The target is the regulatory protein RecX from Candidatus Roizmanbacteria.

Target sequence: MDNNTNVDSSRQLSQLFNYACFYLKFRLRSKKEVIDYLKKRTKDWNDSTSLIDETIKHLEEIGLIDESKFIDWLVHSRTSVKSKGERAIRIELQKFGVESDLIDQYFSQNPVDDEALALRLLSKSWRRFSNLPEKIRFQKAINFLLRRGYSFSRAKEAYNQVKENEQ

Starting minibinder: VSFPGLSDDEVLEFALRLAAEVKEAWRRQEAQGPRAWYRAALANGMSEEEAREDLEDLLDDDDDE

Predicted starting complex, target first:
Amino acid sequence: MDNNTNVDSSRQLSQLFNYACFYLKFRLRSKKEVIDYLKKRTKDWNDSTSLIDETIKHLEEIGLIDESKFIDWLVHSRTSVKSKGERAIRIELQKFGVESDLIDQYFSQNPVDDEALALRLLSKSWRRFSNLPEKIRFQKAINFLLRRGYSFSRAKEAYNQVKENEQ
Amino acid sequence: VSFPGLSDDEVLEFALRLAAEVKEAWRRQEAQGPRAWYRAALANGMSEEEAREDLEDLLDDDDDE
């Protein structure tokens, strides 16, 4: 069995790269997610911080970590599939460790049309509410939209529009 | 950075091929949603506990409503 060196910097970097690629095969990851994973896999190592930083830098260079692409993927998933408003998506991005400046930059260039999304969401879900007494219907429909990250004013606009379109 | 036993050209080719495989896996799974990611993680040797935690990070508690 060939064993030239047990643990040197070159072997450790190769191992970190393999750990990261295994983790990345399952989905796009935020930079923080990959860092946390590598810290978990190397908790028994003697000082892995510098090696992790170098590994992250290489992953960024080859496009396996791309924070802007992660943001775009998450925003698309949440707006097209779950019809979440911008506020809820911002909170989720922060949970994944995306820096606030990068989040602000993304939405300044790619604003979410909360009005259109709230209307689409409520229209798709209208059967859940349409046969309720009007006061209860309003309360439940508004709360449904608020939980999805829409403001009260946006939720009220969507409610009135869907009610008008029903007639 | 270089890997043991590989030339600089071989390291670059290895890294680019691995990146392409990862990006192809992302494309195949993009339209299938978080539960397909969970199944792929199990199929590729992630423990059930780790895969469940990963799935929970992606799911919204409101998915079933």

All structures and binding changes here are computational predictions, not experimental observations.

## Variant 1

The first parent sequence, or best design so far, is the starting binder. It has no reliable pose, so its W26, W37 and D54 have no known partners. Is W26I+W37L+D54Q a predicted downgrade?

Yes, a downgrade, and it is dropped. The pose stays uncertain, so contacts cannot explain why.

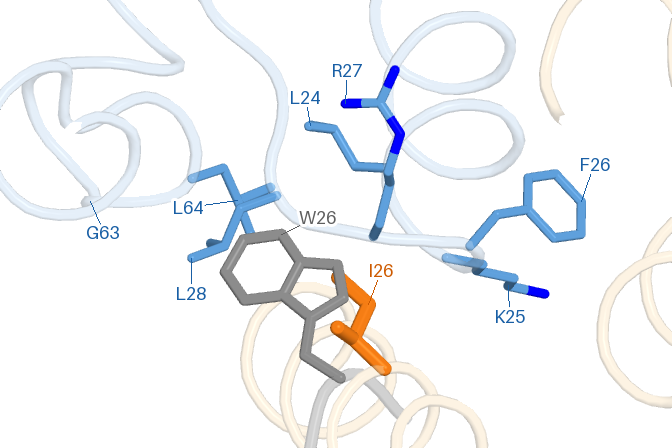
W26I near target L24, K25 and L28, with the old side chain gray, the new one orange and target residues blue. Throughout, dashed lines are the polar contacts of just the one model drawn; the text goes by what most predictions agree on, which may be fewer bonds.

## Variant 2

Binder W26 and Q29 in helix 1 and loop residue L59 have no dependable contacts. How does W26F+Q29S+L59V affect predicted binding strength?

Predicted strength decreases, and the parent sequence stays. Again there is no trustworthy pose to interpret.

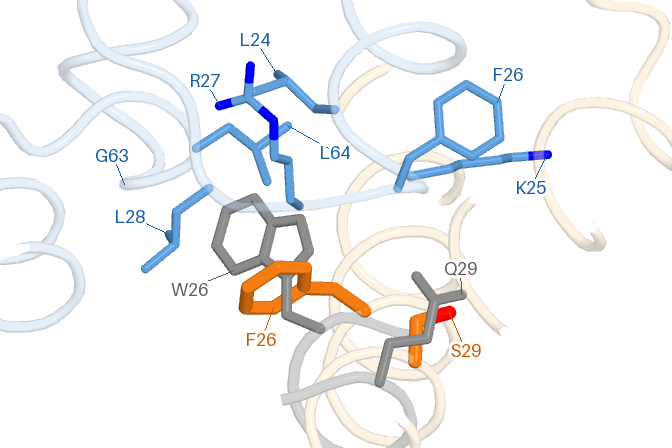
W26F and Q29S near target L24, K25, F26 and R27.

## Variant 3

Binder V11, A15 and K23 lie in helix 1, their partners still unknown. What is the expected outcome of V11R+A15I+K23R?

Probably improved binding, and the variant becomes the parent sequence. A credible pose emerges. Binder I15 packs on target F17 and I62, while R11 grazes target S10. Binder R23 hydrogen-bonds to the target's I62 backbone and rests on its L64. Isoleucine may fill a hydrophobic patch better than alanine, but no swap is isolated.

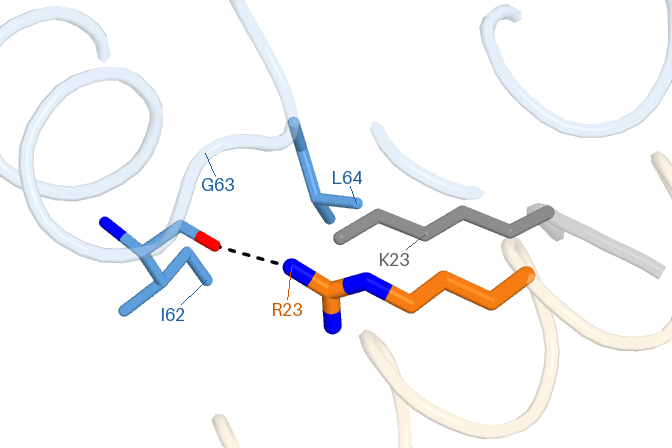
K23R beside target I62, G63 and L64.

## Variant 4

Binder F14 brushes target S14 and F17, and R23 holds target I62 and L64. In the binder's tail, D62 grazes target K82 and D63 has no steady partner. How does F14Y+R23K+D62E+D63E bind in the model, compared with the parent sequence?

About the same, so it is not kept. Y14 hydrogen-bonds to target N18, E62 loses contact, and E63 gains a salt bridge to target R147 and a backbone hydrogen bond to R128. K23 reproduces the arginine's contacts, suggesting that either long, basic side chain serves.

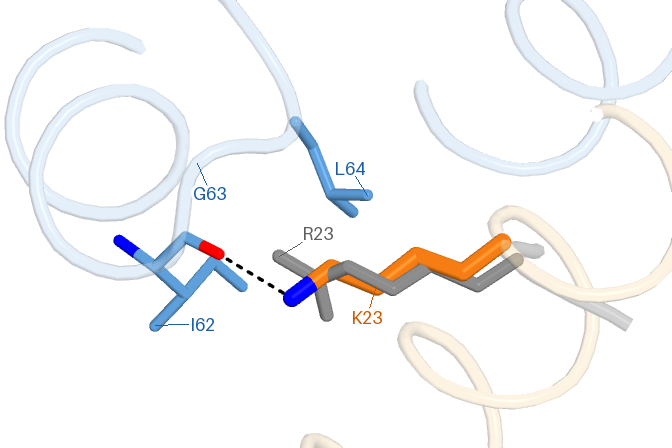
R23K beside target I62, G63 and L64.

## Variant 5

Binder F3 grazes target V7, A19 packs on target L64, and Q29 contacts target F26 and the K25 backbone. True or false: with F3L+A19L+Q29K, the binder is predicted to bind less well?

True, far less well, and the variant is discarded. The pose becomes unreliable. Leucine may crowd the space alanine occupied, or lysine may be repelled by target K25 and R27; the joint change cannot distinguish these.

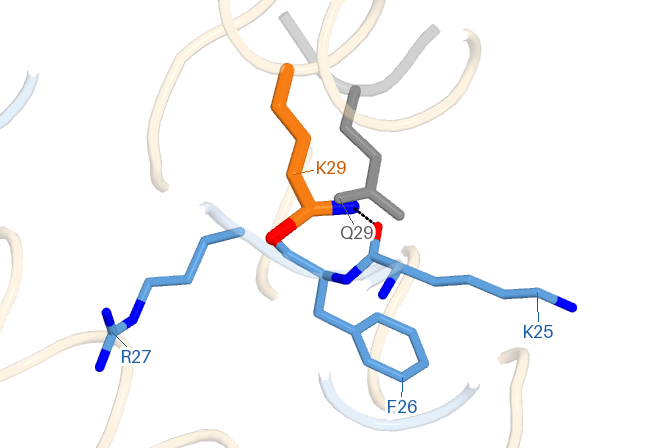
Q29K near target K25, F26 and R27.

## Variant 6

The binder's D63 has no lasting target contact. Should D63E alone be considered a predicted downgrade?

No, essentially a lateral move, and the parent sequence stands. E63 only skims target R148, probably too loosely for the longer acid to matter.

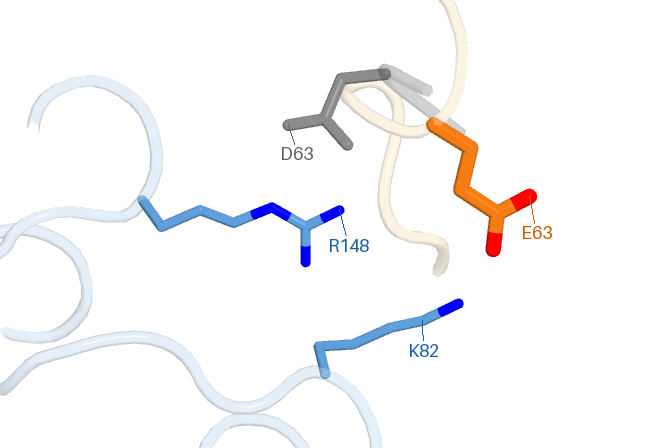
D63E with target K82 and R148.

## Variant 7

Binder G5, in the opening loop, has no steady partner, while N44 in helix 2 packs on target F22. What does G5P+N44Q do to computed binding strength?

Computed strength increases, and both swaps carry forward. P5 packs on target V7 and R11, whereas Q44 only brushes target F22, K25 and F26. Elsewhere, binder D60 gains a salt bridge to target K124 and Q29 stops packing on target F26. Proline may stiffen the loop while adding nonpolar surface, though its share is unknown.

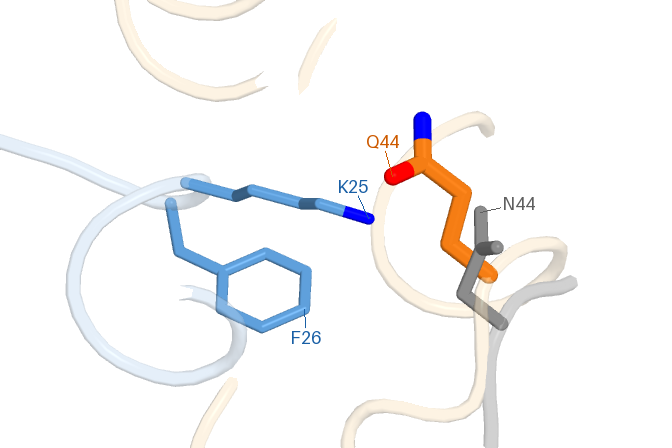
N44Q near target K25 and F26, with the old binder laid onto the new pose.

## Variant 8

Binder L58 in helix 3 lightly touches target W73 and V81, and D63 remains unpartnered. What binding outcome is expected from L58Q+D63E?

Probably improved binding, giving a new parent sequence. Q58 grazes target V81, and E63 grazes target R128, F144 and R148. The backbone of binder L59 gains a hydrogen bond to target K82. D63E alone was neutral on an earlier parent sequence, which points tentatively to L58Q, but these light contacts explain little.

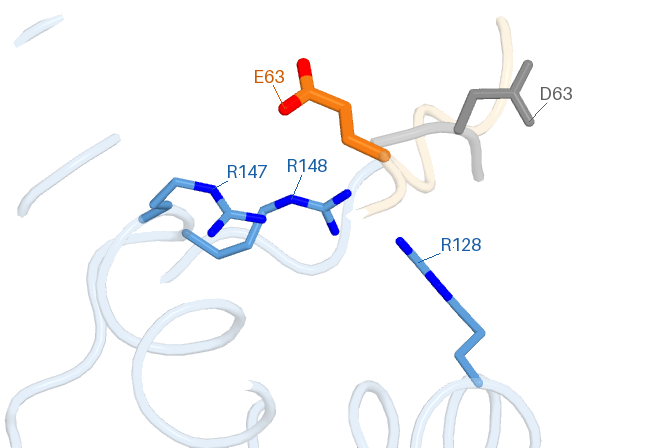
D63E near target R128, R147 and R148.

## Variant 9

Binder R11 brushes target S10 and S14, and Q58 brushes target V81. In helix 3, E50 and D54 form salt bridges with target R29 and R27, respectively. How is R11M+E50A+D54N+Q58E predicted to bind relative to the parent sequence?

More weakly, so it is set aside. Both salt bridges vanish. M11 packs on target S10, N54 packs on target F26, and E58 makes only glancing contacts. Binder F3 also loses its packing. Removing acids that face a basic loop is a plausible cause, though not an isolated one.

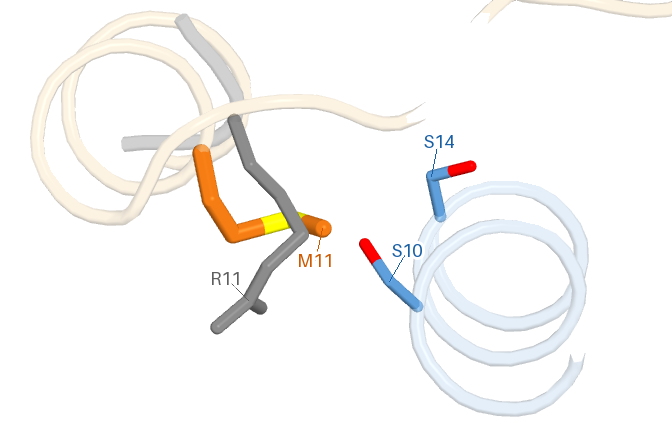
R11M beside target S10 and S14.

## Variant 10

Binder D60, just past helix 3, forms a salt bridge with target K124. True or false: D60P leaves the binder with poorer predicted binding?

False; it is predicted to bind better, and the swap is kept. P60 grazes target V81 and K82, neighboring D61 gains a salt bridge to target R148, and binder Q29 again packs on target F26. Proline may restrain the tail in a useful shape, outweighing the lost charge pair.

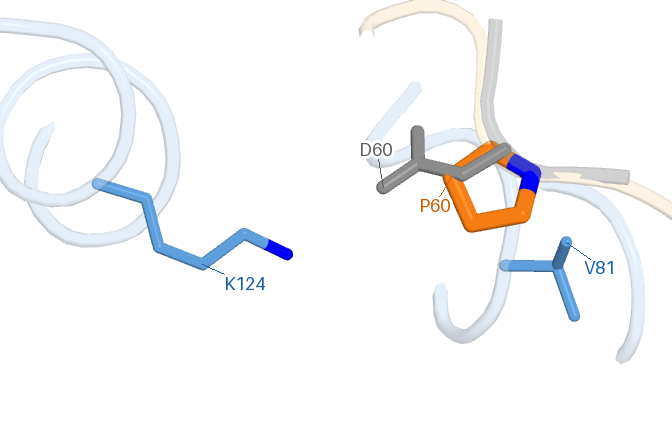
D60P with target V81 and K124.

## Variant 11

Binder F3 packs on target Q15 and N18, and its backbone hydrogen-bonds to target R11. Is F3L a downgrade in the model?

No, essentially a lateral move, and F3 stays. L3 packs on target S14 and Q15 without that hydrogen bond, while binder A19 gains packing on target L64. The aromatic ring appears dispensable.

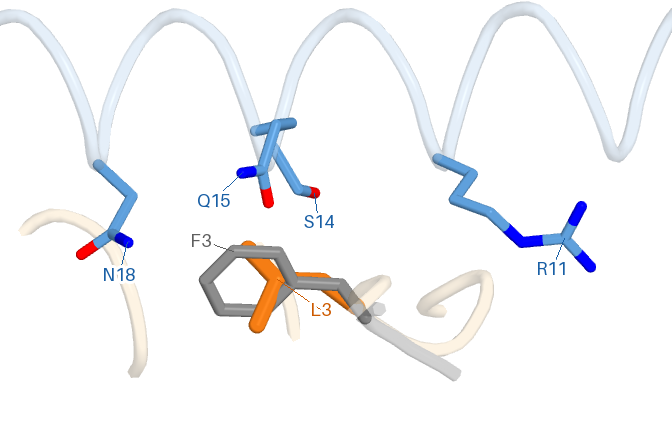
F3L beside target R11, S14, Q15 and N18.

## Variant 12

Binder F3 has those same contacts, L18 in helix 1 packs on target F17, N18 and C21, and the backbone of E56 in helix 3 hydrogen-bonds to target K82. What is the predicted impact of F3L+L18R+E56R?

Predicted strength is essentially unaffected, and nothing is carried forward. L3 has no steady contact, while R18 packs on target F17 and hydrogen-bonds to N18. R56 keeps the backbone bond, which needs no particular side chain and may explain why reversing the charge is tolerated.

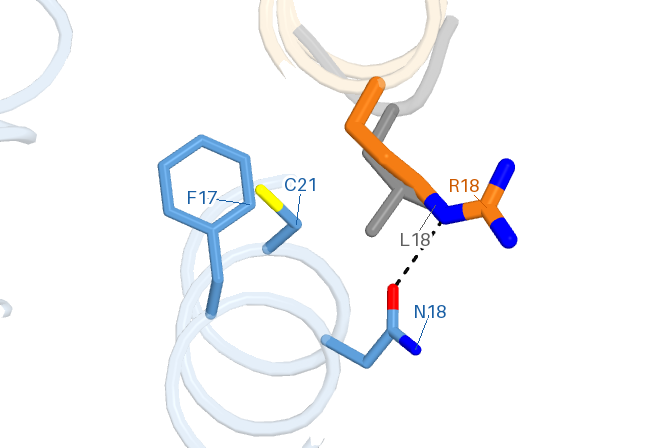
L18R beside target F17, N18 and C21.

## Variant 13

Binder L12 in helix 1 and A40 in helix 2 lack steady partners. Q29 packs on target F26 and hydrogen-bonds to the K25 and F26 backbone, while binder W37 also bonds to that F26 backbone. What is the expected outcome of L12A+Q29A+W37T+A40E?

Probably improved binding, and this becomes the parent sequence. T37 and E40 pack on target F26, A29 grazes it, and A12 makes no steady contact. Binder W26 and Q44 gain contacts with target K25, and M46 with target F22, although the bridge from binder E50 to target R29 is lost. Smaller side chains at 29 and 37 may let the helices settle around F26, but credit belongs to the set.

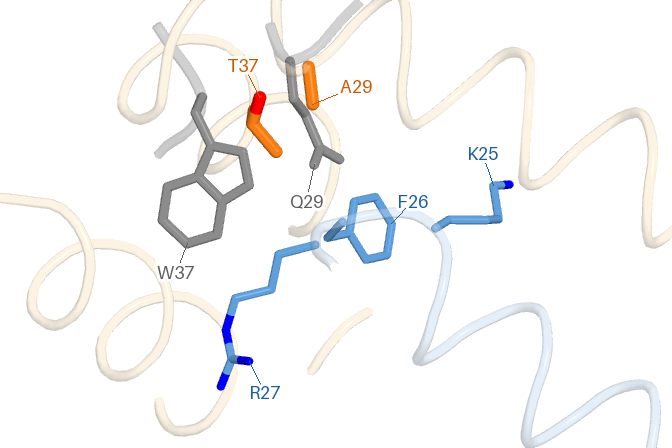
Q29A and W37T around target K25, F26 and R27.

## Variant 14

Binder F3 now packs on target S14, Q15 and N18, retaining its backbone bond to target R11. How does F3L bind in the model, compared with this parent sequence?

Much as the parent sequence does, so it is not adopted. L3 packs only on target S14, again suggesting that the ring's contacts contribute little.

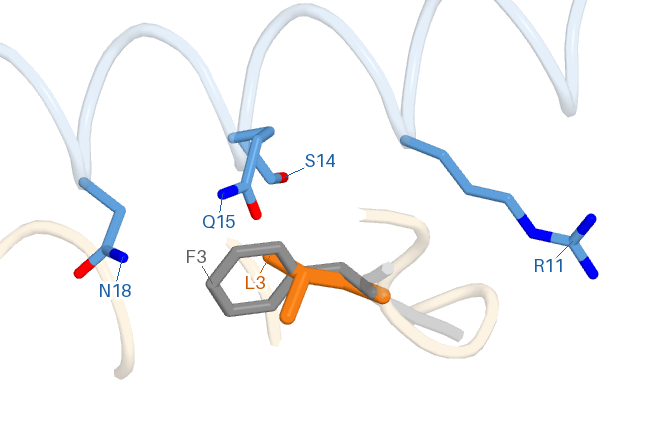
F3L near target R11, S14, Q15 and N18.

## Variant 15

Binder V1 grazes target Q15, while V22 in helix 1 nestles against target C21, L24, K25 and L64. True or false: V1F+V22A is predicted to bind less well?

True, and the parent sequence is retained. F1 finds no steady partner, and A22 reaches only target C21. Binder E40 also stops packing on target F26. Alanine probably underfills a largely hydrophobic pocket, though V1F may contribute.

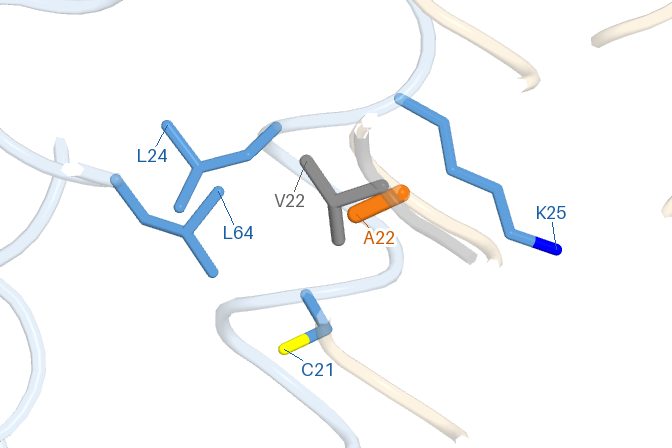
V22A among target C21, L24, K25 and L64.

## Variant 16

Binder F3 contacts target R11, S14, Q15 and N18, and L18 packs on target F17, N18 and C21. Should F3L+L18R count as a predicted downgrade?

No, essentially a lateral move, and it is not kept. L3 retains only the backbone bond. R18 packs on target F17 and C21 and hydrogen-bonds to N18. Arginine's hydrocarbon stem probably stands in for leucine while its tip finds a polar partner.

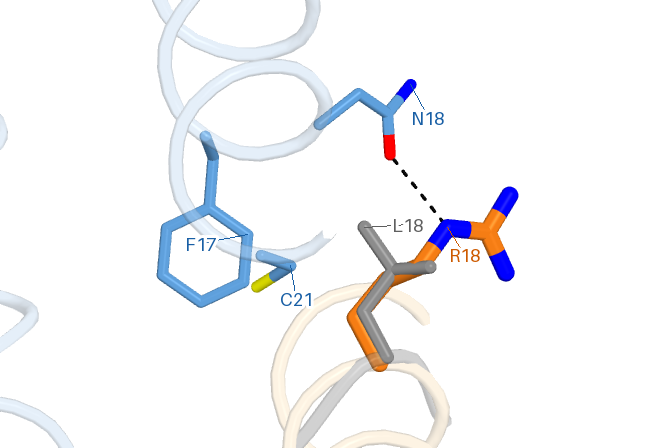
L18R against target F17, N18 and C21.

## What the predictions favor

The best design is variant 13, with a confident modelled interface and far better predicted binding than the start.

Final sequence: VSFPPLSDDERAEFILRLAAEVREAWRRAEAQGPRATYREALAQGMSEEEAREDLEDQLPDDEDE

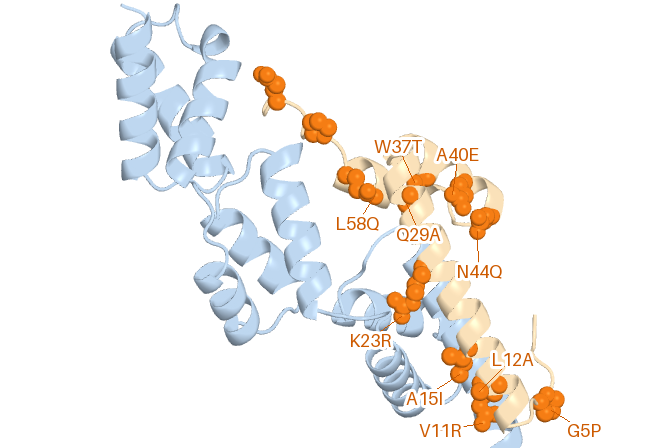
The final complex, with the target pale blue, the binder pale orange and side chains that differ from the start as orange spheres.

The predictions favor nonpolar packing along binder helix 1: I15 on target F17, V22 among target C21, L24 and L64, and W26 on target K25, L28 and L64. Binder position 18 accepts leucine or arginine, and position 23 suits arginine or lysine reaching the target's I62 backbone. Target F26 is surrounded by binder T37, E40, A41, Q44 and M46.

Acids suit the basic surface beyond. Binder E50 pairs with target K40, D54 with R27 and R29, and D57 with R27 and R78. In the binder's tail, proline is favored at 60, while D61 and E63 meet target K82 and R128. Binder position 3 takes phenylalanine or leucine about equally.

The predictions caution against shrinking binder V22, neutralizing E50 and D54, replacing W26, or combining a bulkier residue at 19 with lysine at 29. Each warning is tentative, because it comes from swaps made alongside others.